# Changing an antibody against a bacterial monooxygenase

The target is a bacterial antibiotic biosynthesis monooxygenase, or possibly one domain of it. The site is a largely helical surface bordered by a loop and a strand.

Target sequence: MTNVDVVEVTKFETRSGEEELFRRGMEAGLPILVRQEGYISHEFGTDLDQPLTYWLTVHWQTLQHHTEGFQKSADFQAFVANFRPYLTRPASLSHFSPE

Starting antibody Fv: VH: EVQLVESGGGLVQPGGSLRLSCAASGFTFDDDFMHWVRQAPGKGLEWVASIWVSDGKQYYADSVKGRFTISADTSKNTAYLQMNSLRAEDTAVYYCARQPGYNIYTDYGEKFYWGQGTLVTVSS VL: DIQMTQSPSSLSASVGDRVTITCRASQDIYNFLAWYQQKPGKAPKLLIYSASTLQSGVPSRFSGSRSGTDFTLTISSLQPEDFATYYCQQYFGTPFTLTFGQGTKVEIK

Folding the sequences together gives this model.
Amino acid sequence: MTNVDVVEVTKFETRSGEEELFRRGMEAGLPILVRQEGYISHEFGTDLDQPLTYWLTVHWQTLQHHTEGFQKSADFQAFVANFRPYLTRPASLSHFSPE
Amino acid sequence: EVQLVESGGGLVQPGGSLRLSCAASGFTFDDDFMHWVRQAPGKGLEWVASIWVSDGKQYYADSVKGRFTISADTSKNTAYLQMNSLRAEDTAVYYCARQPGYNIYTDYGEKFYWGQGTLVTVSS
Amino acid sequence: DIQMTQSPSSLSASVGDRVTITCRASQDIYNFLAWYQQKPGKAPKLLIYSASTLQSGVPSRFSGSRSGTDFTLTISSLQPEDFATYYCQQYFGTPFTLTFGQGTKVEIK
């Protein structure tokens, strides 16, 4: 049982007409994410209130697994390459620790 | 401004070795790919090798695997291509190129930076 | 590996002509396609990335488009400085393989 984790919350905004391209790109990239050191679980979904908006939540064993491990790796480049052309702006990122 | 200057090209006999250098300025190596791409006389562009500078992970085209080694020295802000067991078909202008790591939280768009190339001639 | 089939291999055109160059990818590469211009003795120059996005400083007569795995570079009105060789390049596969088309030489008629 993982008692302490860090939750990454990332919001993406896509270009009109490229929603399917973005979703398929994310789906193609997720196998890279799930094999990362410190990865626990994720959820990916569509924002129900804001059009063209998607969310990725990821549970990591530590903050550093995400920010120093994955984000600094060649695998991160491969991961984001699948969907970054379809973004209209930089993704929003937050981390929190479940209370 | 980003600048890449290749050096170390020259004439070498088949079976010989050369080491190419790519000196970078206008940025400090960090989360970057550095690439070597070559162009034989009258031919198109051919990818040779890449390195992710942060963790040193290396990638090679099949045609050079086992003979060429890419490396980077962050203290000198320089990438290298060690070419061993050279063959006539390795004759080309060798370009280095920088592809900054994409930071999806701050970046928008794509960037690639190229050097001017250095000529390697492999001839008996 | 992802292969890029570029056509034509060469073409002759006059100043003012509309020029169209195509690349076809051997698999879906989404929008991960760049177009380069190369003049003799010079390094390649990036014109277009993400299939259709114009690089800063590139004249608006250059445009790119995508239909599935088919990509097109268009020069709406050819200028004297546009006589060069053009390459498409995919950067979708592993980000560590850079596959180029064979090139299209645009020559003065």

All structures and outcomes here are computed predictions, with no experimental measurement behind them. Numbering runs sequentially along each chain. Each round alters the incumbent, the best design so far.

## Round 1: heavy-chain E110Q

Heavy-chain E110, in CDR-H3, forms a salt bridge with target R84. What is the likely effect of a neutral glutamine?

Predicted binding stays about the same, and the starting design remains the incumbent. Glutamine only grazes R84, suggesting that the salt bridge adds little.

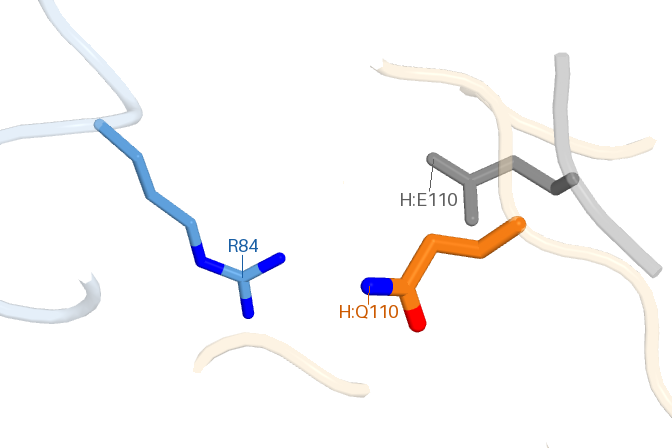
Heavy-chain E110Q beside target R84, with the old side chain gray, the new one orange and target residues blue. These views use one predicted model apiece and draw its polar contacts as dashes; the text counts only contacts that most of the models share.

## Round 2: heavy-chain G101N

Heavy-chain G101, in CDR-H3, brushes target Q77. Say we put asparagine there: gain, loss or no real change?

A large predicted loss. The variant has no reliable placement on the target. Perhaps the loop needs glycine's small size or backbone freedom.

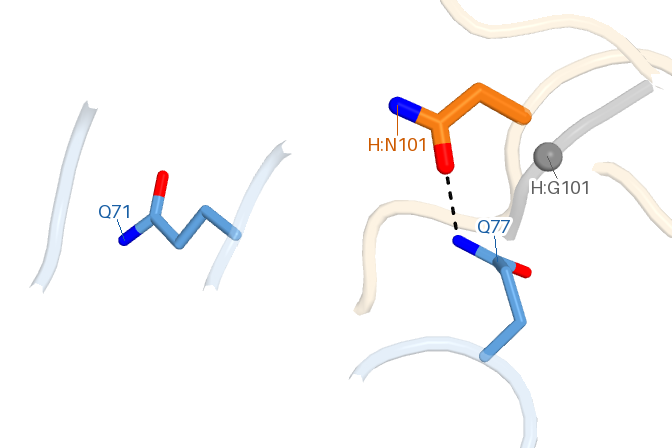
Heavy-chain G101N with target Q71 and Q77.

## Round 3: heavy-chain Y102K / light-chain F32I

Heavy-chain Y102 lies against target V80 and R84, its backbone hydrogen-bonding to Q77. Light-chain F32 covers target A81 and P85. Would a colleague be right to expect weaker binding with lysine and isoleucine, respectively?

Yes, predicted binding is far weaker, and no dependable pose emerges. Losing either aromatic ring could cost packing, but their effects cannot be separated.

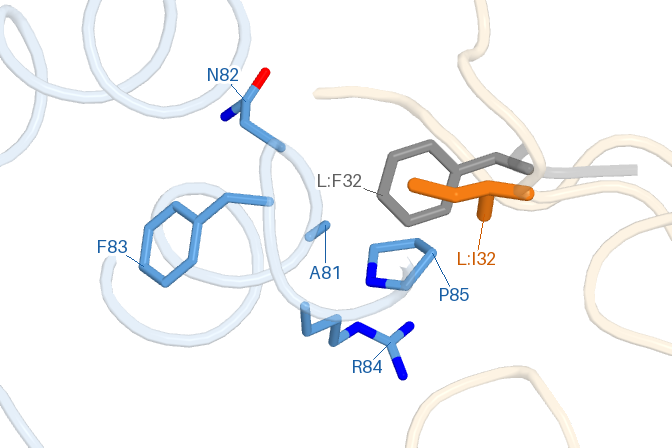
Light-chain F32I with target A81 through P85.

## Round 4: heavy-chain Y105R

Heavy-chain Y105, in CDR-H3, nestles against target Q71, F76, A91 and L93. What is arginine likely to do?

It lowers predicted binding. Only the L93 contact survives, probably because a flexible, charged side chain suits this mostly nonpolar patch poorly.

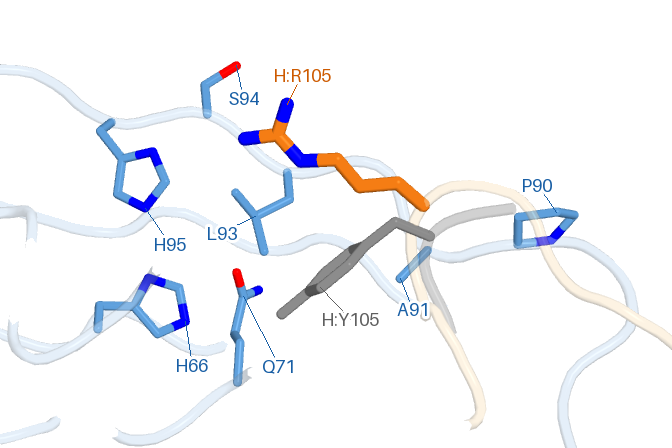
Heavy-chain Y105R with target Q71, A91 and L93.

## Round 5: heavy-chain W52A/Y108W

Heavy-chain W52, in CDR-H2, rests on target K72, S73, A74 and Q77 and hydrogen-bonds to the K72 backbone. Heavy-chain Y108 has no lasting target contact. With alanine and tryptophan in their places, does binding rise, fall or hold?

It falls sharply in the prediction, leaving the pose uncertain. Stripping away the W52 ring is a plausible cause, though added bulk at 108 may contribute.

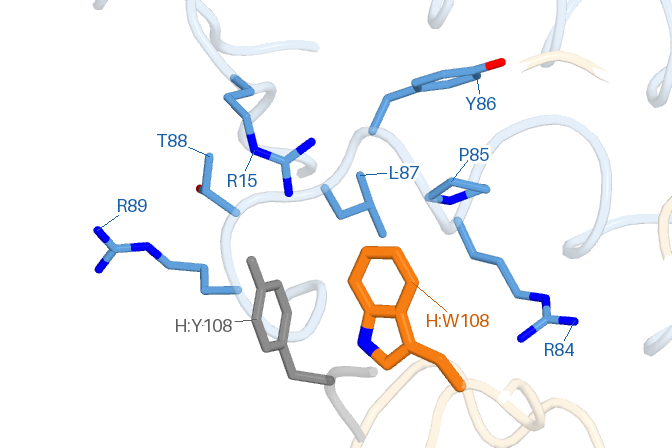
Heavy-chain Y108W with target R15 and R84 through R89.

## Round 6: heavy-chain G101T/Y102K

Heavy-chain G101 skims target Q77, while heavy-chain Y102 contacts target Q77, V80 and R84. Is it true that threonine and lysine here weaken binding?

Yes, the computed loss is large, with no trustworthy pose. Threonine may crowd the loop, and lysine may be repelled by target R84.

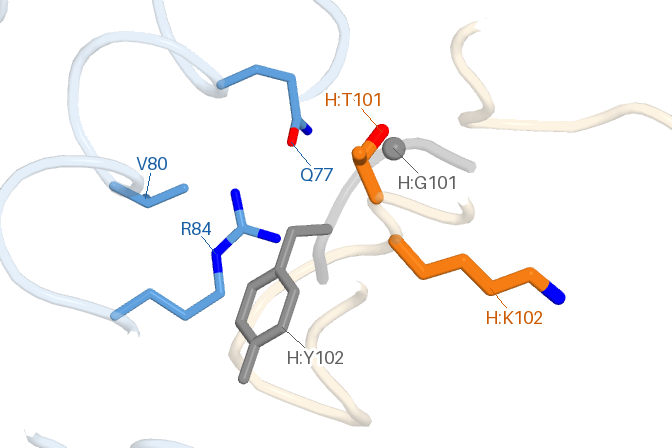
Heavy-chain G101T/Y102K with target Q77, V80 and R84.

## Round 7: heavy-chain F33L / light-chain F96L

Heavy-chain F33, in CDR-H1, leans on target Q77, and light-chain F96, in CDR-L3, on target A74. What is the likely effect of leucine at both?

Binding is expected to drop steeply, and the antibody cannot be placed with confidence. Leucine is still nonpolar, so ring size or shape may matter in at least one position.

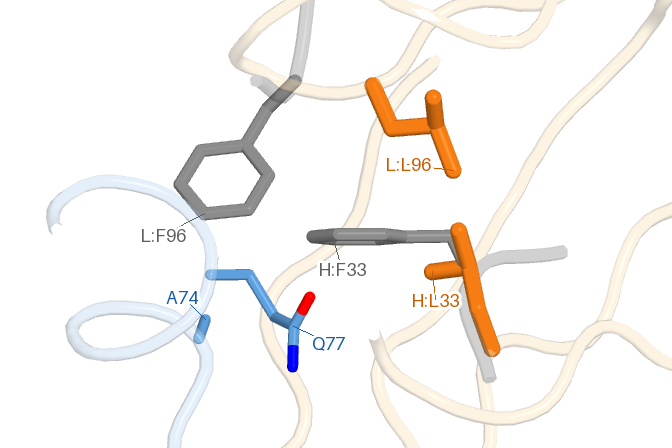
Heavy-chain F33L and light-chain F96L with target A74 and Q77.

## Round 8: heavy-chain D55W/Y102F

Heavy-chain D55, in CDR-H2, just reaches target S73 and A74, while heavy-chain Y102 meets target Q77, V80 and R84. Say we install tryptophan and phenylalanine: gain, loss or neither?

A large computed loss, with no settled pose. Phenylalanine removes only a hydroxyl, which makes crowding by tryptophan a tempting but unproven explanation.

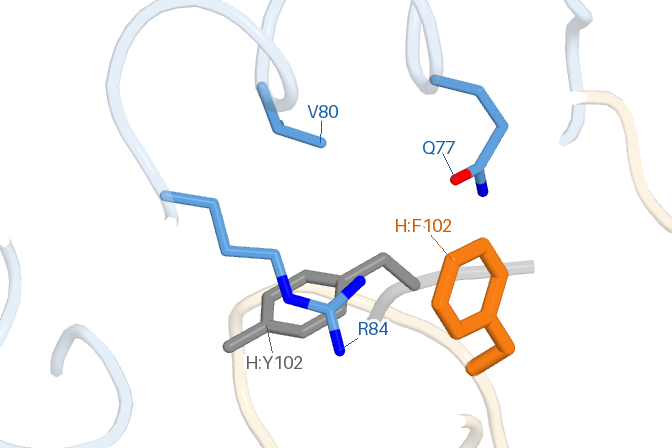
Heavy-chain Y102F with target Q77, V80 and R84.

## Round 9: heavy-chain G101D / light-chain F32R

Heavy-chain G101 sits near target Q77, and light-chain F32 against target A81 and P85. A colleague expects charged replacements to bind more poorly. Does the prediction agree?

Yes, by a wide margin. The new contacts are uncertain, but aspartate may strain CDR-H3, and arginine seems ill suited to a nonpolar surface.

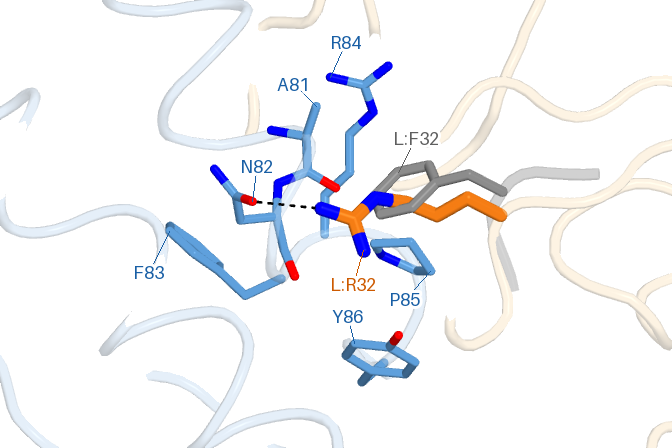
Light-chain F32R with target A81 through Y86.

## Round 10: heavy-chain Y105W

Heavy-chain Y105 fits against target Q71, F76, A91 and L93. What is a larger aromatic ring likely to do?

It weakens predicted binding. Tryptophan keeps those partners and adds target S92, while light-chain F96 reaches target A81. These contacts do not explain the loss, though tyrosine's shape may simply fit better.

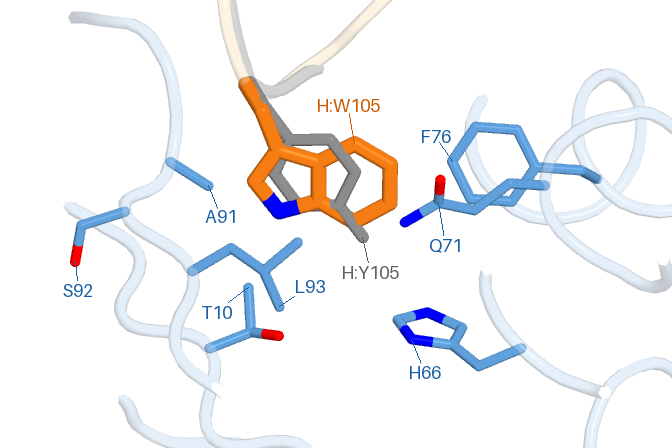
Heavy-chain Y105W with target Q71, F76 and A91 through L93.

## Round 11: heavy-chain G101M / light-chain F32S

Suppose methionine replaces heavy-chain G101, beside target Q77, and serine replaces light-chain F32, over target A81 and P85. Gain, loss or no real change?

A large predicted loss, without a convincing pose. Methionine may not fit, and serine probably leaves the nonpolar patch uncovered.

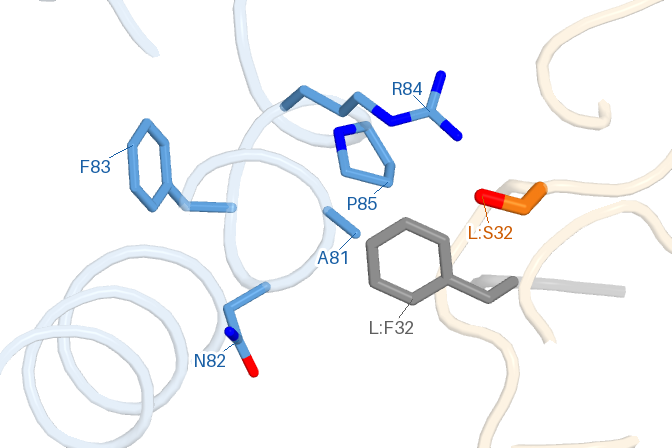
Light-chain F32S with target A81 through P85.

## Round 12: heavy-chain T106K

Heavy-chain T106, in CDR-H3, makes only glancing contact with target P90. Is a colleague right that lysine here binds more poorly?

No, predicted binding improves, and this variant becomes the incumbent. Lysine also merely grazes P90, so direct contacts leave the gain unexplained.

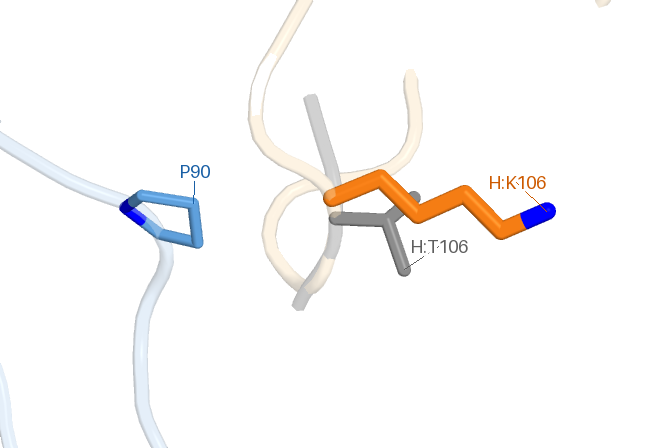
Heavy-chain T106K with target P90.

## Round 13: heavy-chain D107L / light-chain Y30N

In the incumbent, heavy-chain D107 rests on target P90. Light-chain Y30, in CDR-L1, lies against target P85 and Y86 and hydrogen-bonds to Y86. What is the likely effect of leucine and asparagine, respectively?

A predicted gain, and both changes are carried forward. Asparagine keeps the P85 contact and the Y86 hydrogen bond, while leucine finds no steady partner. Heavy-chain Y105 gains a hydrogen bond to target Q71, so CDR-H3 may sit better, but neither change can be credited alone.

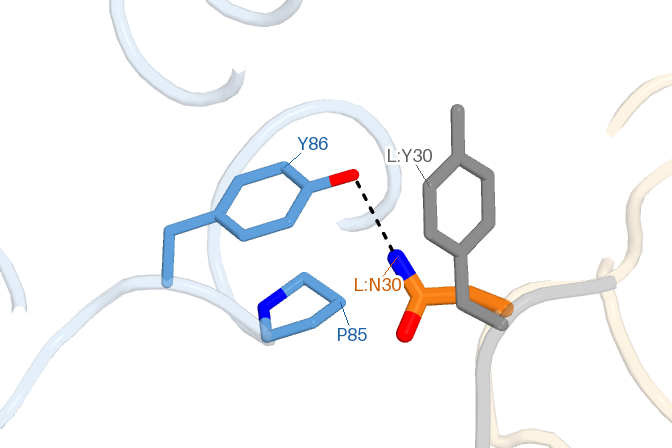
Light-chain Y30N with target P85 and Y86.

## Round 14: heavy-chain K106G

Heavy-chain K106 hardly reaches target P90. Say we reduce it to glycine: does binding rise, fall or hold?

Predicted binding falls steeply. The faint P90 contact persists, and heavy-chain Y102 gains a hydrogen bond to target R84. However, heavy-chain I104 loses target L87, and heavy-chain Y105 loses its bond to target Q71. Glycine may loosen the loop that positions them.

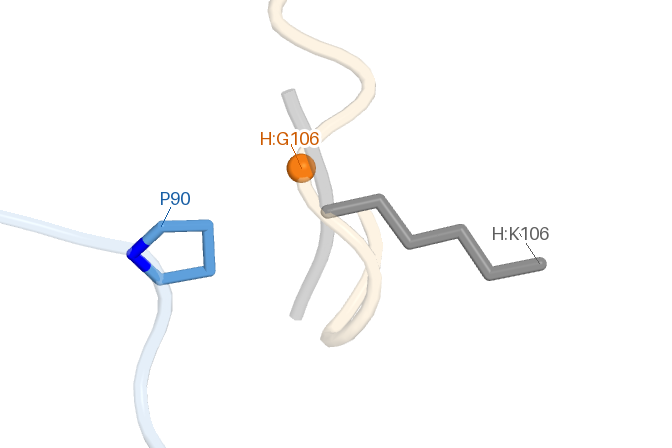
Heavy-chain K106G with target P90.

## Round 15: heavy-chain Y59N/K106P

Heavy-chain Y59, in CDR-H2, brushes target A74, as heavy-chain K106 does target P90. Is it true that asparagine and proline here weaken binding?

Yes, greatly in the prediction, and the pose is unresolved. Proline may distort CDR-H3, although Y59N could share the blame.

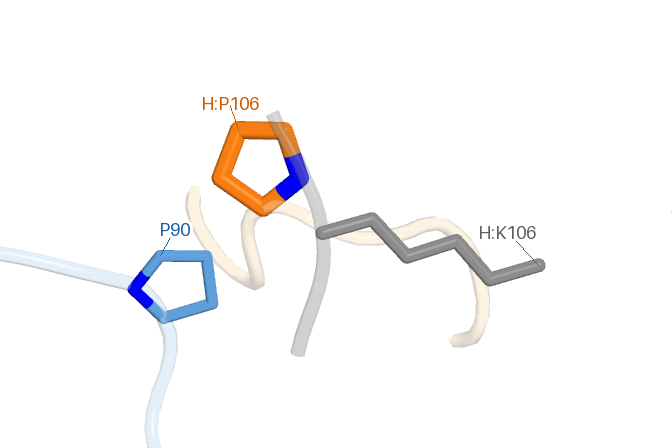
Heavy-chain K106P with target P90.

## Round 16: heavy-chain W52F/Y102I

Heavy-chain W52 covers target S73, A74 and Q77 and hydrogen-bonds to the K72 backbone. Heavy-chain Y102 now rests on target R84, its backbone bonded to Q77. What are phenylalanine and isoleucine likely to do?

They improve predicted binding, giving a new incumbent. Phenylalanine keeps the packing but loses the K72 bond. Isoleucine keeps tyrosine's contacts and adds target V80 and A81. Target R84 gains contact with heavy-chain L107 and loses it with light-chain F32. A closer nonpolar fit along the helix may explain the pair's gain.

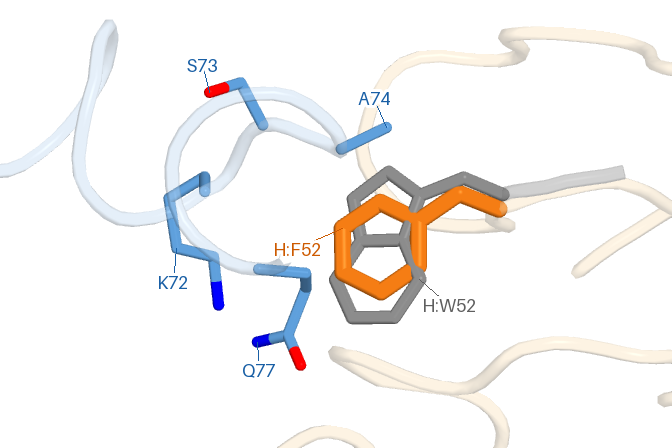
Heavy-chain W52F with target K72, S73, A74 and Q77.

## Round 17: heavy-chain I104K/L107D

Heavy-chain I104 sits among target F76, V80, L87 and A91, bonding backbone to backbone with A91. Heavy-chain L107 now contacts target R84, L87, R89 and P90, with a backbone hydrogen bond to R84. Say both become charged: gain, loss or neither?

A large predicted loss, so the incumbent stays. Aspartate forms a salt bridge with target R84, but lysine only skims target Q71. Although light-chain N30 gains packing against target Y86, heavy-chain I102 loses target A81, and heavy-chain Y105 loses target L93 and its Q71 bond. The salt bridge apparently cannot repay the lost nonpolar packing.

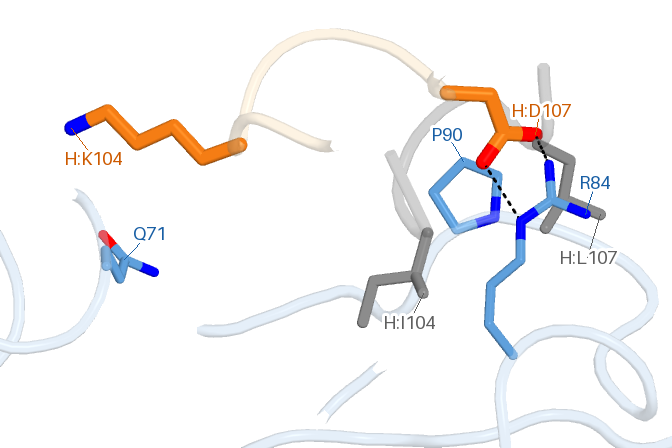
Heavy-chain I104K/L107D with target Q71, R84 and P90.

## The resulting design

The best design carries heavy-chain W52F/Y102I/T106K/D107L and light-chain Y30N. It is predicted to bind far better than the start, with a confidently modelled interface.

Final sequence: VH: EVQLVESGGGLVQPGGSLRLSCAASGFTFDDDFMHWVRQAPGKGLEWVASIFVSDGKQYYADSVKGRFTISADTSKNTAYLQMNSLRAEDTAVYYCARQPGINIYKLYGEKFYWGQGTLVTVSS VL: DIQMTQSPSSLSASVGDRVTITCRASQDINNFLAWYQQKPGKAPKLLIYSASTLQSGVPSRFSGSRSGTDFTLTISSLQPEDFATYYCQQYFGTPFTLTFGQGTKVEIK

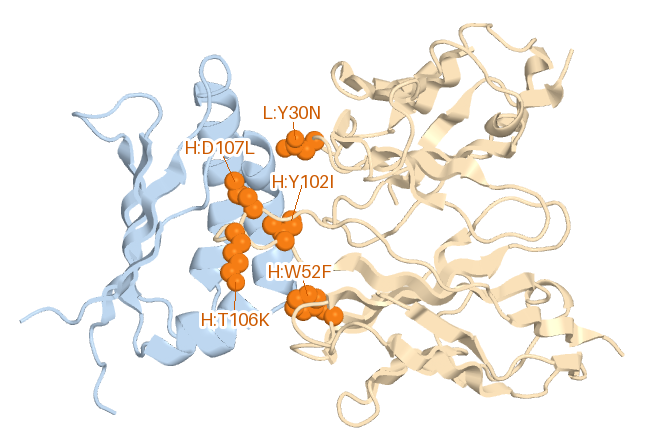
The final complex, with the target pale blue, the binder pale orange and changed side chains as orange spheres.

## What this target wants

The predictions favor a largely nonpolar CDR-H3. Heavy-chain I102, I104 and L107 cover the surface around target F76, V80, L87 and P90, secured by backbone hydrogen bonds. At heavy-chain 105, tyrosine outperforms arginine and tryptophan. Glycine at heavy-chain 101 and lysine at 106 are favored despite scant contact, possibly through loop shape.

Around this core, the favored design sets aromatic heavy-chain F33 and F52 against target Q77, and light-chain F32 against target A81 and P85. Polar contacts complete the rim: heavy-chain D30 and D31 pair with target K72, heavy-chain D55 bonds to the target A74 backbone, and light-chain N30 to target Y86.

The predictions argue against enlarging heavy-chain G101 or placing glycine at heavy-chain 106. With less certainty, because the changes come in pairs, they also disfavor charges at heavy-chain 102, 104 and 107, proline at 106, and nonaromatic replacements for the phenylalanines around the core.